A tyrosine on a short strand, almost at the start of the chain, is the landmark of this site on a plasmid stabilization protein from Verrucomicrobiae. Beside it lie helical surfaces that mix small, greasy and charged side chains. Our binder is a nanobody, with residues numbered sequentially along each chain rather than by an antibody scheme. Every structure and outcome here is a computed prediction, with no experiment behind it.

The target: MTYEFHPAAEQEYADAAHWYEDQVEGLGGRFAAAIGQAVMSILKEPGRFQHLGDGLRVFRLNRWPYKLYYGYDQGGSHIRIVCVMHQKRQPEYWMERLRR

The starting nanobody: QVQLQESGGGLVQAGGSLRLSCAASGRTLILQAMGWFRQAPGKEREFVATINFFDGSTYYTDSVKGRFTISRDNAKNTVYLQMNSLKPDDTAVYYCAAQLIGPGPPDEPEYYRYWGQGTQVTVSS

Structure prediction before any mutation:
């Protein structure tokens, strides 16, 4: 099982981690660890989390106000993280990323 | 987001030592691991060593165990490869590489998002 981040999702991840680090020393590192654990959970059981249609799924972080949207259904061997989204945002701004 | 720059390569006689450095710059908080791959002429790129930033664990390919040591400084932006008892077979371009998430085997290049330009290591007999 392999994975990748859409370039915009990678930037969202980096932006959030650095924003948290600017608030409290060490907090950005804890956020990064939580994202890492979330991606590992997705890779272990990619079909476990809420399906939104057309292979699009969402993982909700428990202690962080963030969601991971990911694509999964190409032979069941690859995961594409399409958005690292703050829970107060709406998804329309990243829908074009689904076209790859 | 992240740039990697290797240094410390060069020419060394068999049995000698060399220390490679890899400096990461940019948005480095997202890095979960850093390591080294190498590629000899006409061969596929192969895994050498990696260090996990979360728990500090290290992984080595069998042919370098006991001779190479990977380490990270306290600032967490630079990784080192101390190469001892060098052999002509260690001659290669050495690439630094970094993972965003380290969920797969450390020896698979597709799990490394960022790559340096490489530094030449030549071990003469």
């Amino acid at each position: 099982m392999t994975y990748e981040f859409h370039p915009a999702a990678e930037q969202e991840y980096a932006d959030a981690a650095h924003w948290y680090e600017d608030q409290v020393e060490g907090l950005g590192g804890r956020f990064a660890a939580a994202i890492g654990q979330a991606v590992m959970s997705i890779l272990k059981e990619p079909g476990r989390f809420q399906h939104l249609g057309d292979g699009l799924r969402v993982f909700r972080l428990n202690r962080w106000p963030y969601k991971l949207y990911y694509g999964y259904d190409q032979g069941g061997s690859h995961i594409r993280i399409v958005c690292v989204m703050h829970q107060k945002r709406q998804p329309e701004y990243w829908m074009e990323r689904l076209r790859r | 987001q992240v740039q990697l720059q290797e240094s410390g390569g060069g020419l060394v006689q068999a049995g000698g030592s060399l220390r490679l450095s890899c400096a990461a710059s940019g948005r480095t908080l997202i890095l979960q691991a850093m390591g080294w791959f190498r590629q000899a002429p006409g061969k596929e790129r192969e895994f050498v060593a990696t260090i996990n930033f979360f728990d500090g664990s290290t992984y080595y390919t069998d042919s370098v165990k006991g001779r190479f040591t990977i380490s990270r400084d306290n600032a967490k932006n630079t990784v080192y490869l101390q190469m001892n008892s060098l052999k002509p077979d260690d001659t290669a371009v050495y690439y630094c590489a970094a993972q965003l998430i380290g969920p797969g085997p450390p020896d698979e290049p597709e799990y490394y998002r960022y790559w340096g330009q490489g530094t030449q290591v030549t071990v003469s007999s």

At the outset, the binder's CDR1 loop lies against the target helix bearing Tyr13, Ala14 and His18, while CDR3 reaches the landmark Tyr3 and nearby Phe5 and Glu10. This design is the current lead until a candidate beats it.

Problem: Could Ile30Arg/Leu100Val boost the binder's affinity for the target?

Solution: No, predicted binding falls sharply. In the current lead, Ile30 rests against the target's Tyr13 and Ala14, and Leu100 against Phe5 and Glu10. The candidate has no reliable modelled position on the target. Adding charge at one hydrophobic contact and shortening the other could each be responsible.

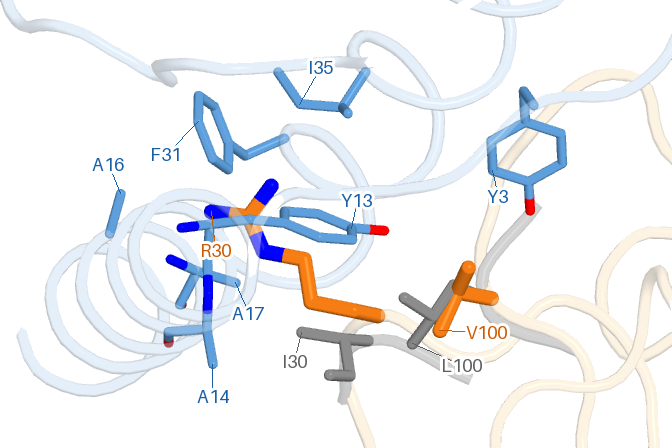
Ile30Arg/Leu100Val overlaid on the earlier pose near target Tyr3, Tyr13 and Ala14, with old side chains gray, new ones orange and target residues blue. Only one of the repeated predictions is pictured each time, with dashes for its possible hydrogen bonds; the description keeps to bonds found in a majority of the models.

Problem: If Leu29Val went into the binder, would the complex be more or less stable?

Solution: Less stable, by prediction. Leu29 in CDR1 leans on the target's His18 and Glu21, and with valine the docking becomes uncertain. Valine is also hydrophobic, but it is shorter and branches nearer the backbone, so it may lack the reach.

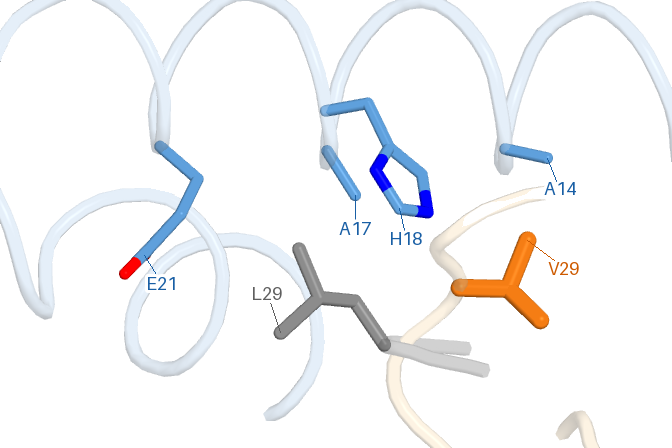
Leu29Val overlaid on the earlier pose, beside target Ala17, His18 and Glu21.

Problem: True or false: Gly104Tyr/Tyr111Asn would outperform the current lead.

Solution: True, it is predicted to bind better, and both CDR3 changes are kept. Gly104 had no lasting contact, whereas Tyr104 lies against the target's Met1, Tyr3, Met40 and Leu43 and hydrogen-bonds to the Met1 backbone. Tyr111 used to bond to that backbone and touch Tyr3; Asn111 only grazes Thr2 and Tyr3. Covering a greasy patch with a ring plausibly helps, though the two changes cannot be separated here.

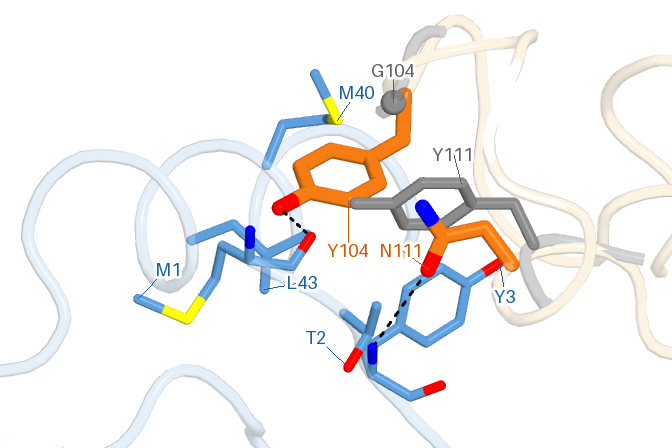
Gly104Tyr/Tyr111Asn with target Met1, Thr2, Tyr3, Met40 and Leu43.

Problem: Would Ile101Gly be preferred over the current lead for engaging the target?

Solution: Yes, modelled binding improves, and Gly101 is carried forward. The binder's Ile101 sat among the target's Tyr3, Phe5, Ile35, Gly36, Val39 and Met40. Glycine gives up that packing but keeps the backbone hydrogen bond to Tyr3.

Around it, the binder's Gln99 gains a hydrogen bond to Tyr3, Gln32 reaches Gly36 and Leu29 reaches Gly28. Meanwhile Tyr104 loses its Met1 bond and Met40 contact, and Arg27 its packing on Asp15. Removing bulk may let the loops settle more comfortably, so even a well-surrounded side chain is worth questioning.

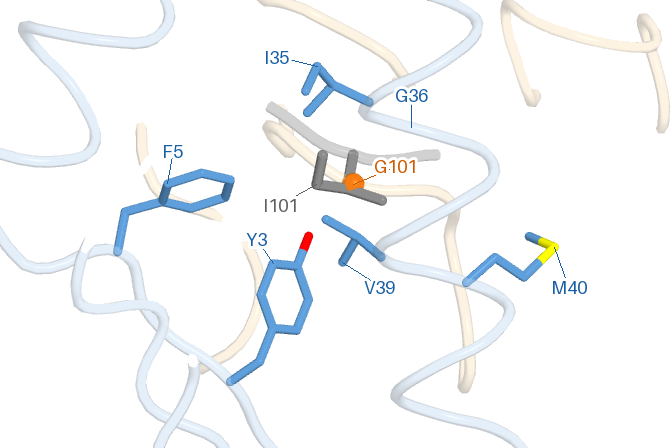
Ile101Gly with target Tyr3, Phe5, Ile35, Gly36, Val39 and Met40.

Problem: True or false: Asn111Tyr strengthens binding.

Solution: False; predicted binding gets much weaker. In the current lead, Asn111 now hydrogen-bonds to the target backbone at Met1 and Tyr3 and nestles against Thr2 and Tyr3. Restoring tyrosine leaves no dependable pose. Since the starting design accommodated Tyr111, the likely lesson is context: the altered loop seems to need a compact amide along the strand.

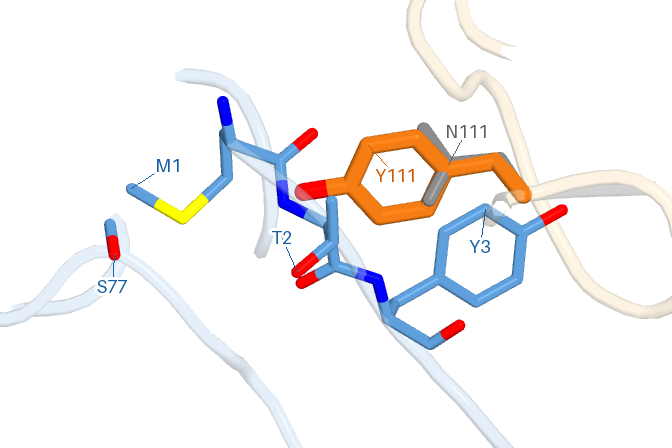
Asn111Tyr overlaid on the earlier pose, near target Met1, Thr2 and Tyr3.

Problem: Say we engineered Leu100Arg into the binder. Gain, loss or no real change?

Solution: A large predicted loss. Leu100 fits against the target's Phe5 and Glu10, and the arginine candidate cannot be placed with confidence. The nearby acid might look like a salt-bridge partner, but this CDR3 position appears better suited to a moderate hydrophobic side chain.

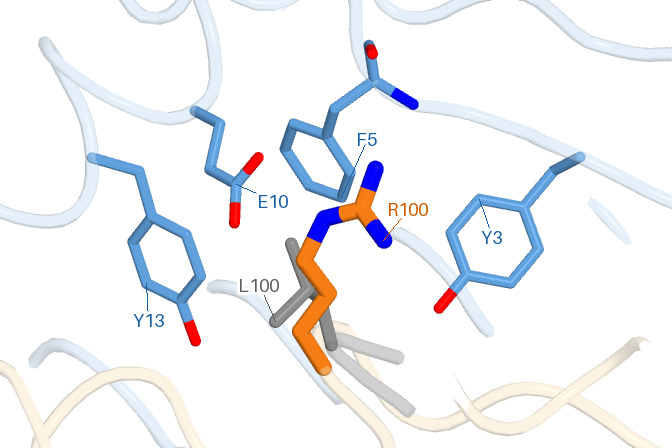
Leu100Arg with target Tyr3, Phe5, Glu10 and Tyr13.

Problem: Could Gln32Asn/Tyr104Trp raise affinity?

Solution: No, the pair is predicted to weaken binding. Asn32 in CDR1 keeps glutamine's hydrogen bond to the target's Ala32 backbone but no longer touches Gly36. Tyr104 was resting on Leu43 and Lys44, while tryptophan only brushes Met40. Other contacts shift in both directions, and either the shorter amide or the larger ring could be the poorer fit.

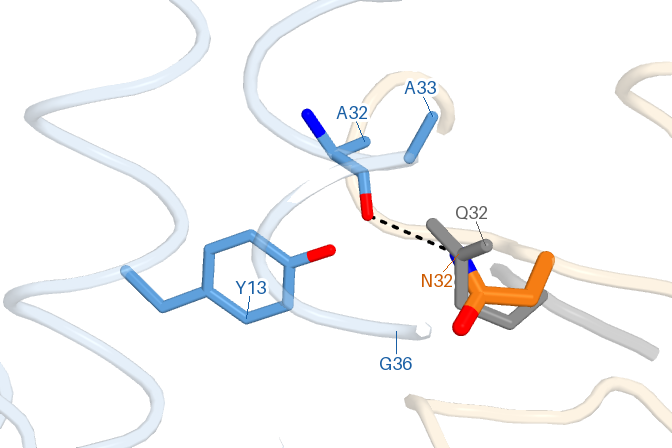
Gln32Asn with target Tyr13, Ala32, Ala33 and Gly36.

Problem: With Phe53Leu/Glu108Leu in the binder, would the complex be more or less stable?

Solution: More stable in the prediction, so this candidate becomes the current lead. Position 53 in CDR2 has no persistent target contact with either side chain. In CDR3, Glu108 lay against the target's Thr2, and leucine only skims Met1 and Thr2. The binder's Tyr104 regains Met40, while Phe54 leaves Gln37 and Glu110 loosens from Thr2. These contacts do not clearly explain the gain, and neither change can claim it alone.

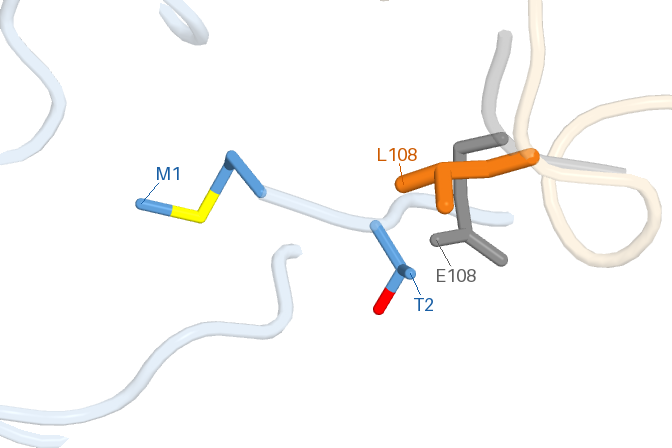
Glu108Leu beside target Met1 and Thr2.

Problem: True or false: Tyr104Arg/Arg113Trp would outperform the current lead.

Solution: False, it is expected to underperform badly, and no convincing pose emerges. Tyr104 had covered the target's Met40, and Arg113 in CDR3 had formed a salt bridge with Glu10. The pair puts a charge by a greasy surface and removes one from beside an acid, and either could hurt.

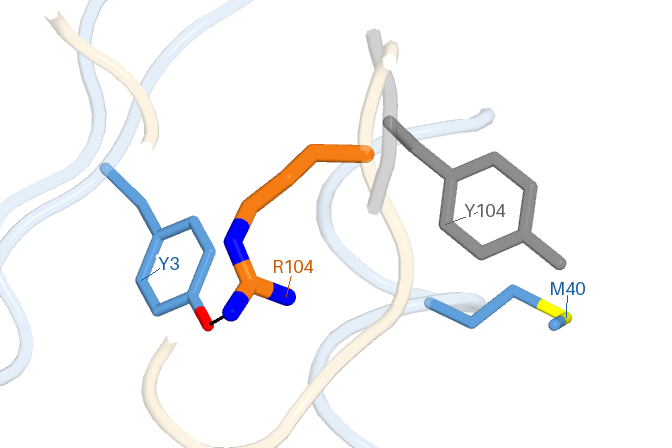
Tyr104Arg with target Tyr3 and Met40.

Problem: Would Phe54Gly/Tyr104Leu be preferred for engaging the target?

Solution: No, the current lead is predicted to bind better. Glycine gives up the contact between CDR2's Phe54 and the target's Ala33. Leu104 finds Tyr3 and Leu43 in place of Met40. Leucine still makes hydrophobic contact, so the cost may come from losing either ring.

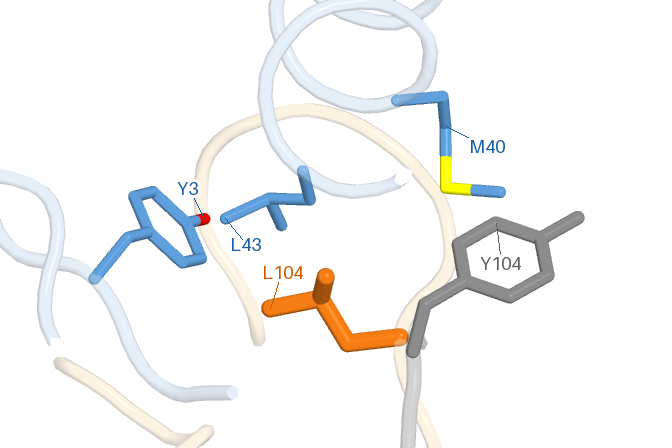
Tyr104Leu with target Tyr3, Met40 and Leu43.

Problem: True or false: Gly102Trp/Tyr104Leu strengthens binding.

Solution: False; modelled binding weakens greatly. Gly102 in CDR3 only grazed the target's Tyr3, and tryptophan now presses against Gly36 and Met40. Leu104 leaves Met40 and scarcely reaches Met1 and Leu43. The binder's Asn111 also loses its hydrogen bonds to the Met1 and Tyr3 backbone, suggesting that the pair pulls the loop off the strand.

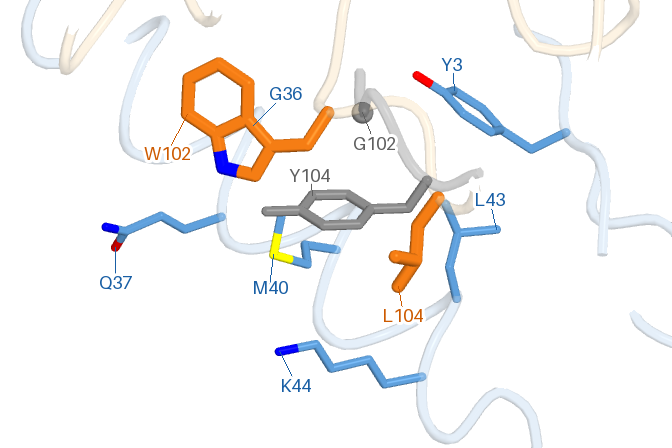
Gly102Trp/Tyr104Leu with target Tyr3, Gly36, Met40 and Leu43.

Problem: Say we built in Gln99Ile/Glu110Phe. Gain, loss or no real change?

Solution: A heavy predicted loss. Both positions are in CDR3. Ile99 still touches the target's Tyr3 but cannot make glutamine's hydrogen bond. Phe110 settles against Thr2 and His78, where glutamate made only glancing contact with Thr2 and Tyr3. The binder's Asn111 slips off Thr2 and Leu29 off Gly28. The added greasy contact apparently cannot offset what is lost.

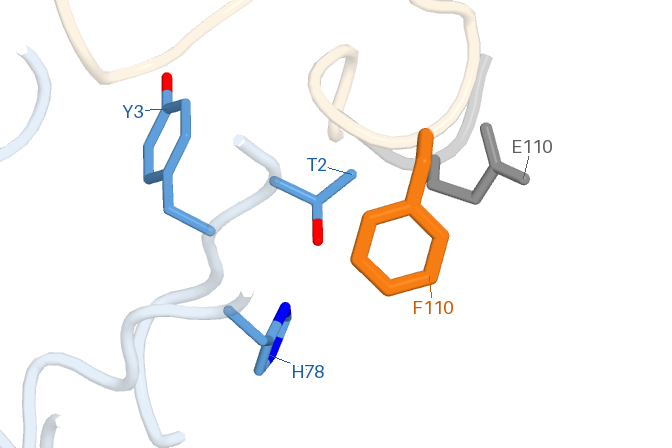
Glu110Phe with target Thr2, Tyr3 and His78.

Problem: Could Leu29Arg boost affinity?

Solution: No, predicted binding drops steeply. The binder's Leu29 now sits among the target's Ala17, His18, Glu21 and Gly28, and with arginine no trustworthy docking is found. Together with the valine result, this suggests a niche that suits leucine's size and shape, despite the acid at its edge.

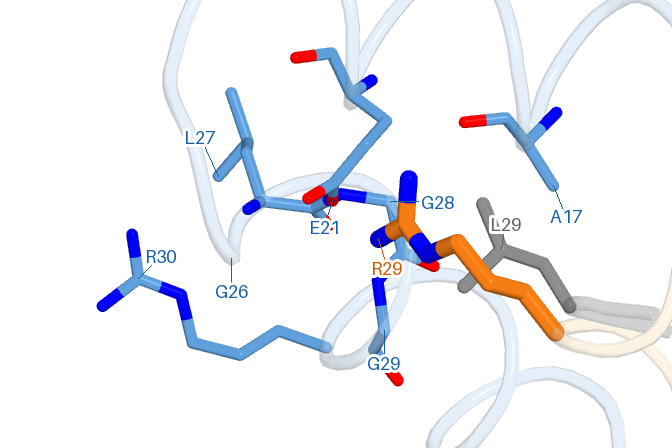
Leu29Arg overlaid on the earlier pose, near target Ala17, Glu21 and Gly28.

Problem: If Arg27Ser/Leu100Phe went in, would the complex be more or less stable?

Solution: Far less stable, as computed. Arg27 in CDR1 made a salt bridge with the target's Asp15, hydrogen-bonded to the Ala14 backbone and lay along His18. Serine barely reaches Ala14 and His18. Phe100 keeps leucine's partners and adds Tyr13 and a backbone hydrogen bond to Tyr3. Losing the arginine is a plausible cause, although the larger ring may also contribute.

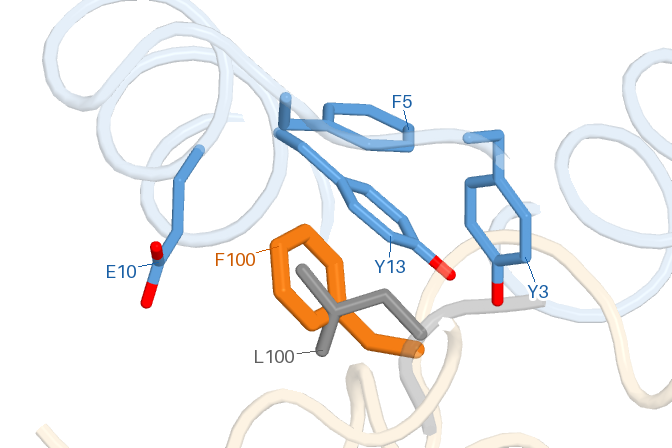
Leu100Phe with target Tyr3, Phe5, Glu10 and Tyr13.

Problem: True or false: Phe54Ser/Arg113Tyr would outperform the current lead.

Solution: False, it is predicted to fall far behind, with no well-defined pose. The changes remove Phe54's ring from the target's Ala33 and Arg113's charge from Glu10. Tyrosine can hydrogen-bond but cannot replace a salt bridge, though the blame may be shared.

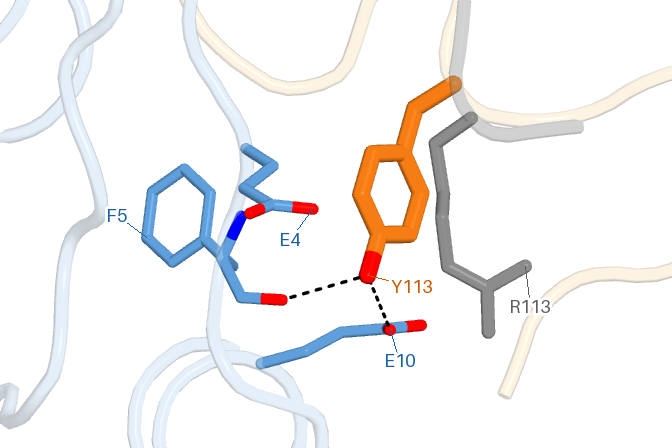
Arg113Tyr with target Glu4, Phe5 and Glu10.

Problem: Would Ile30Asp/Leu100Tyr be preferred over the current lead?

Solution: No, the current lead is expected to bind much better, and the candidate's placement is unresolved. Aspartate brings charge to where Ile30 met the target's Tyr13 and Ala14, and tyrosine brings bulk to where Leu100 met Phe5 and Glu10. Either could disrupt a close hydrophobic fit.

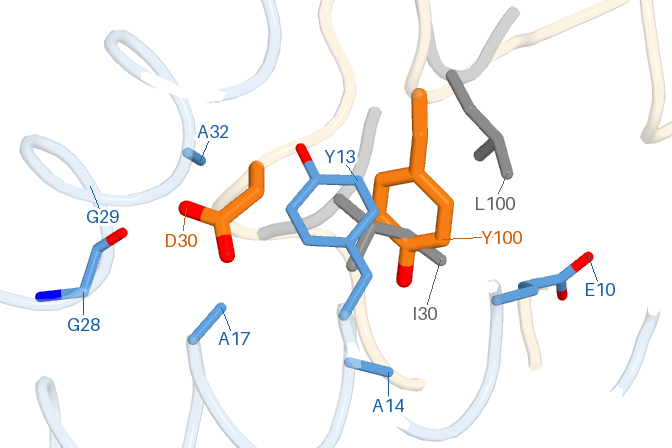
Ile30Asp/Leu100Tyr overlaid on the earlier pose, near target Glu10, Tyr13 and Ala14.

The best design overall carries Phe53Leu/Ile101Gly/Gly104Tyr/Glu108Leu/Tyr111Asn. It is predicted to bind far better than the starting nanobody, with a confidently modelled interface.

Its sequence: QVQLQESGGGLVQAGGSLRLSCAASGRTLILQAMGWFRQAPGKEREFVATINLFDGSTYYTDSVKGRFTISRDNAKNTVYLQMNSLKPDDTAVYYCAAQLGGPYPPDLPENYRYWGQGTQVTVSS

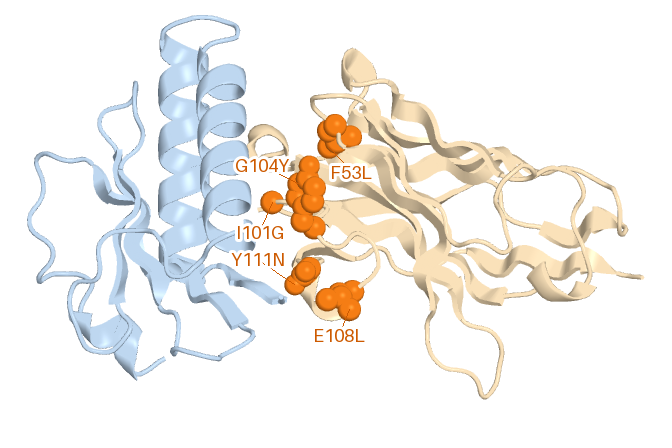
The final complex, with the target pale blue, the binder pale orange and side chains that differ from the start as orange spheres.

So what does this target want? Along its opening strand, the predictions favor a close, hydrogen-bonded fit: the binder's Gln99 and Gly101 bond to Tyr3, and Asn111 to the Met1 and Tyr3 backbone. They also favor leucine at binder position 29, by Ala17 and His18, and at 100, by Phe5. Single changes support the choices at 29, 100, 101 and 111.

The remaining evidence comes from paired changes and is less certain. It favors the binder's Ile30 against Tyr13, Gln32 by Ala32, Phe54 over Ala33 and Tyr104 on Met40, with Arg27 and Arg113 pairing with the target's Asp15 and Glu10. The predictions argue against charging the hydrophobic contacts, removing those salt bridges, or adding bulk at binder positions 101, 102 and 111, where CDR3 runs close to the target's Tyr3.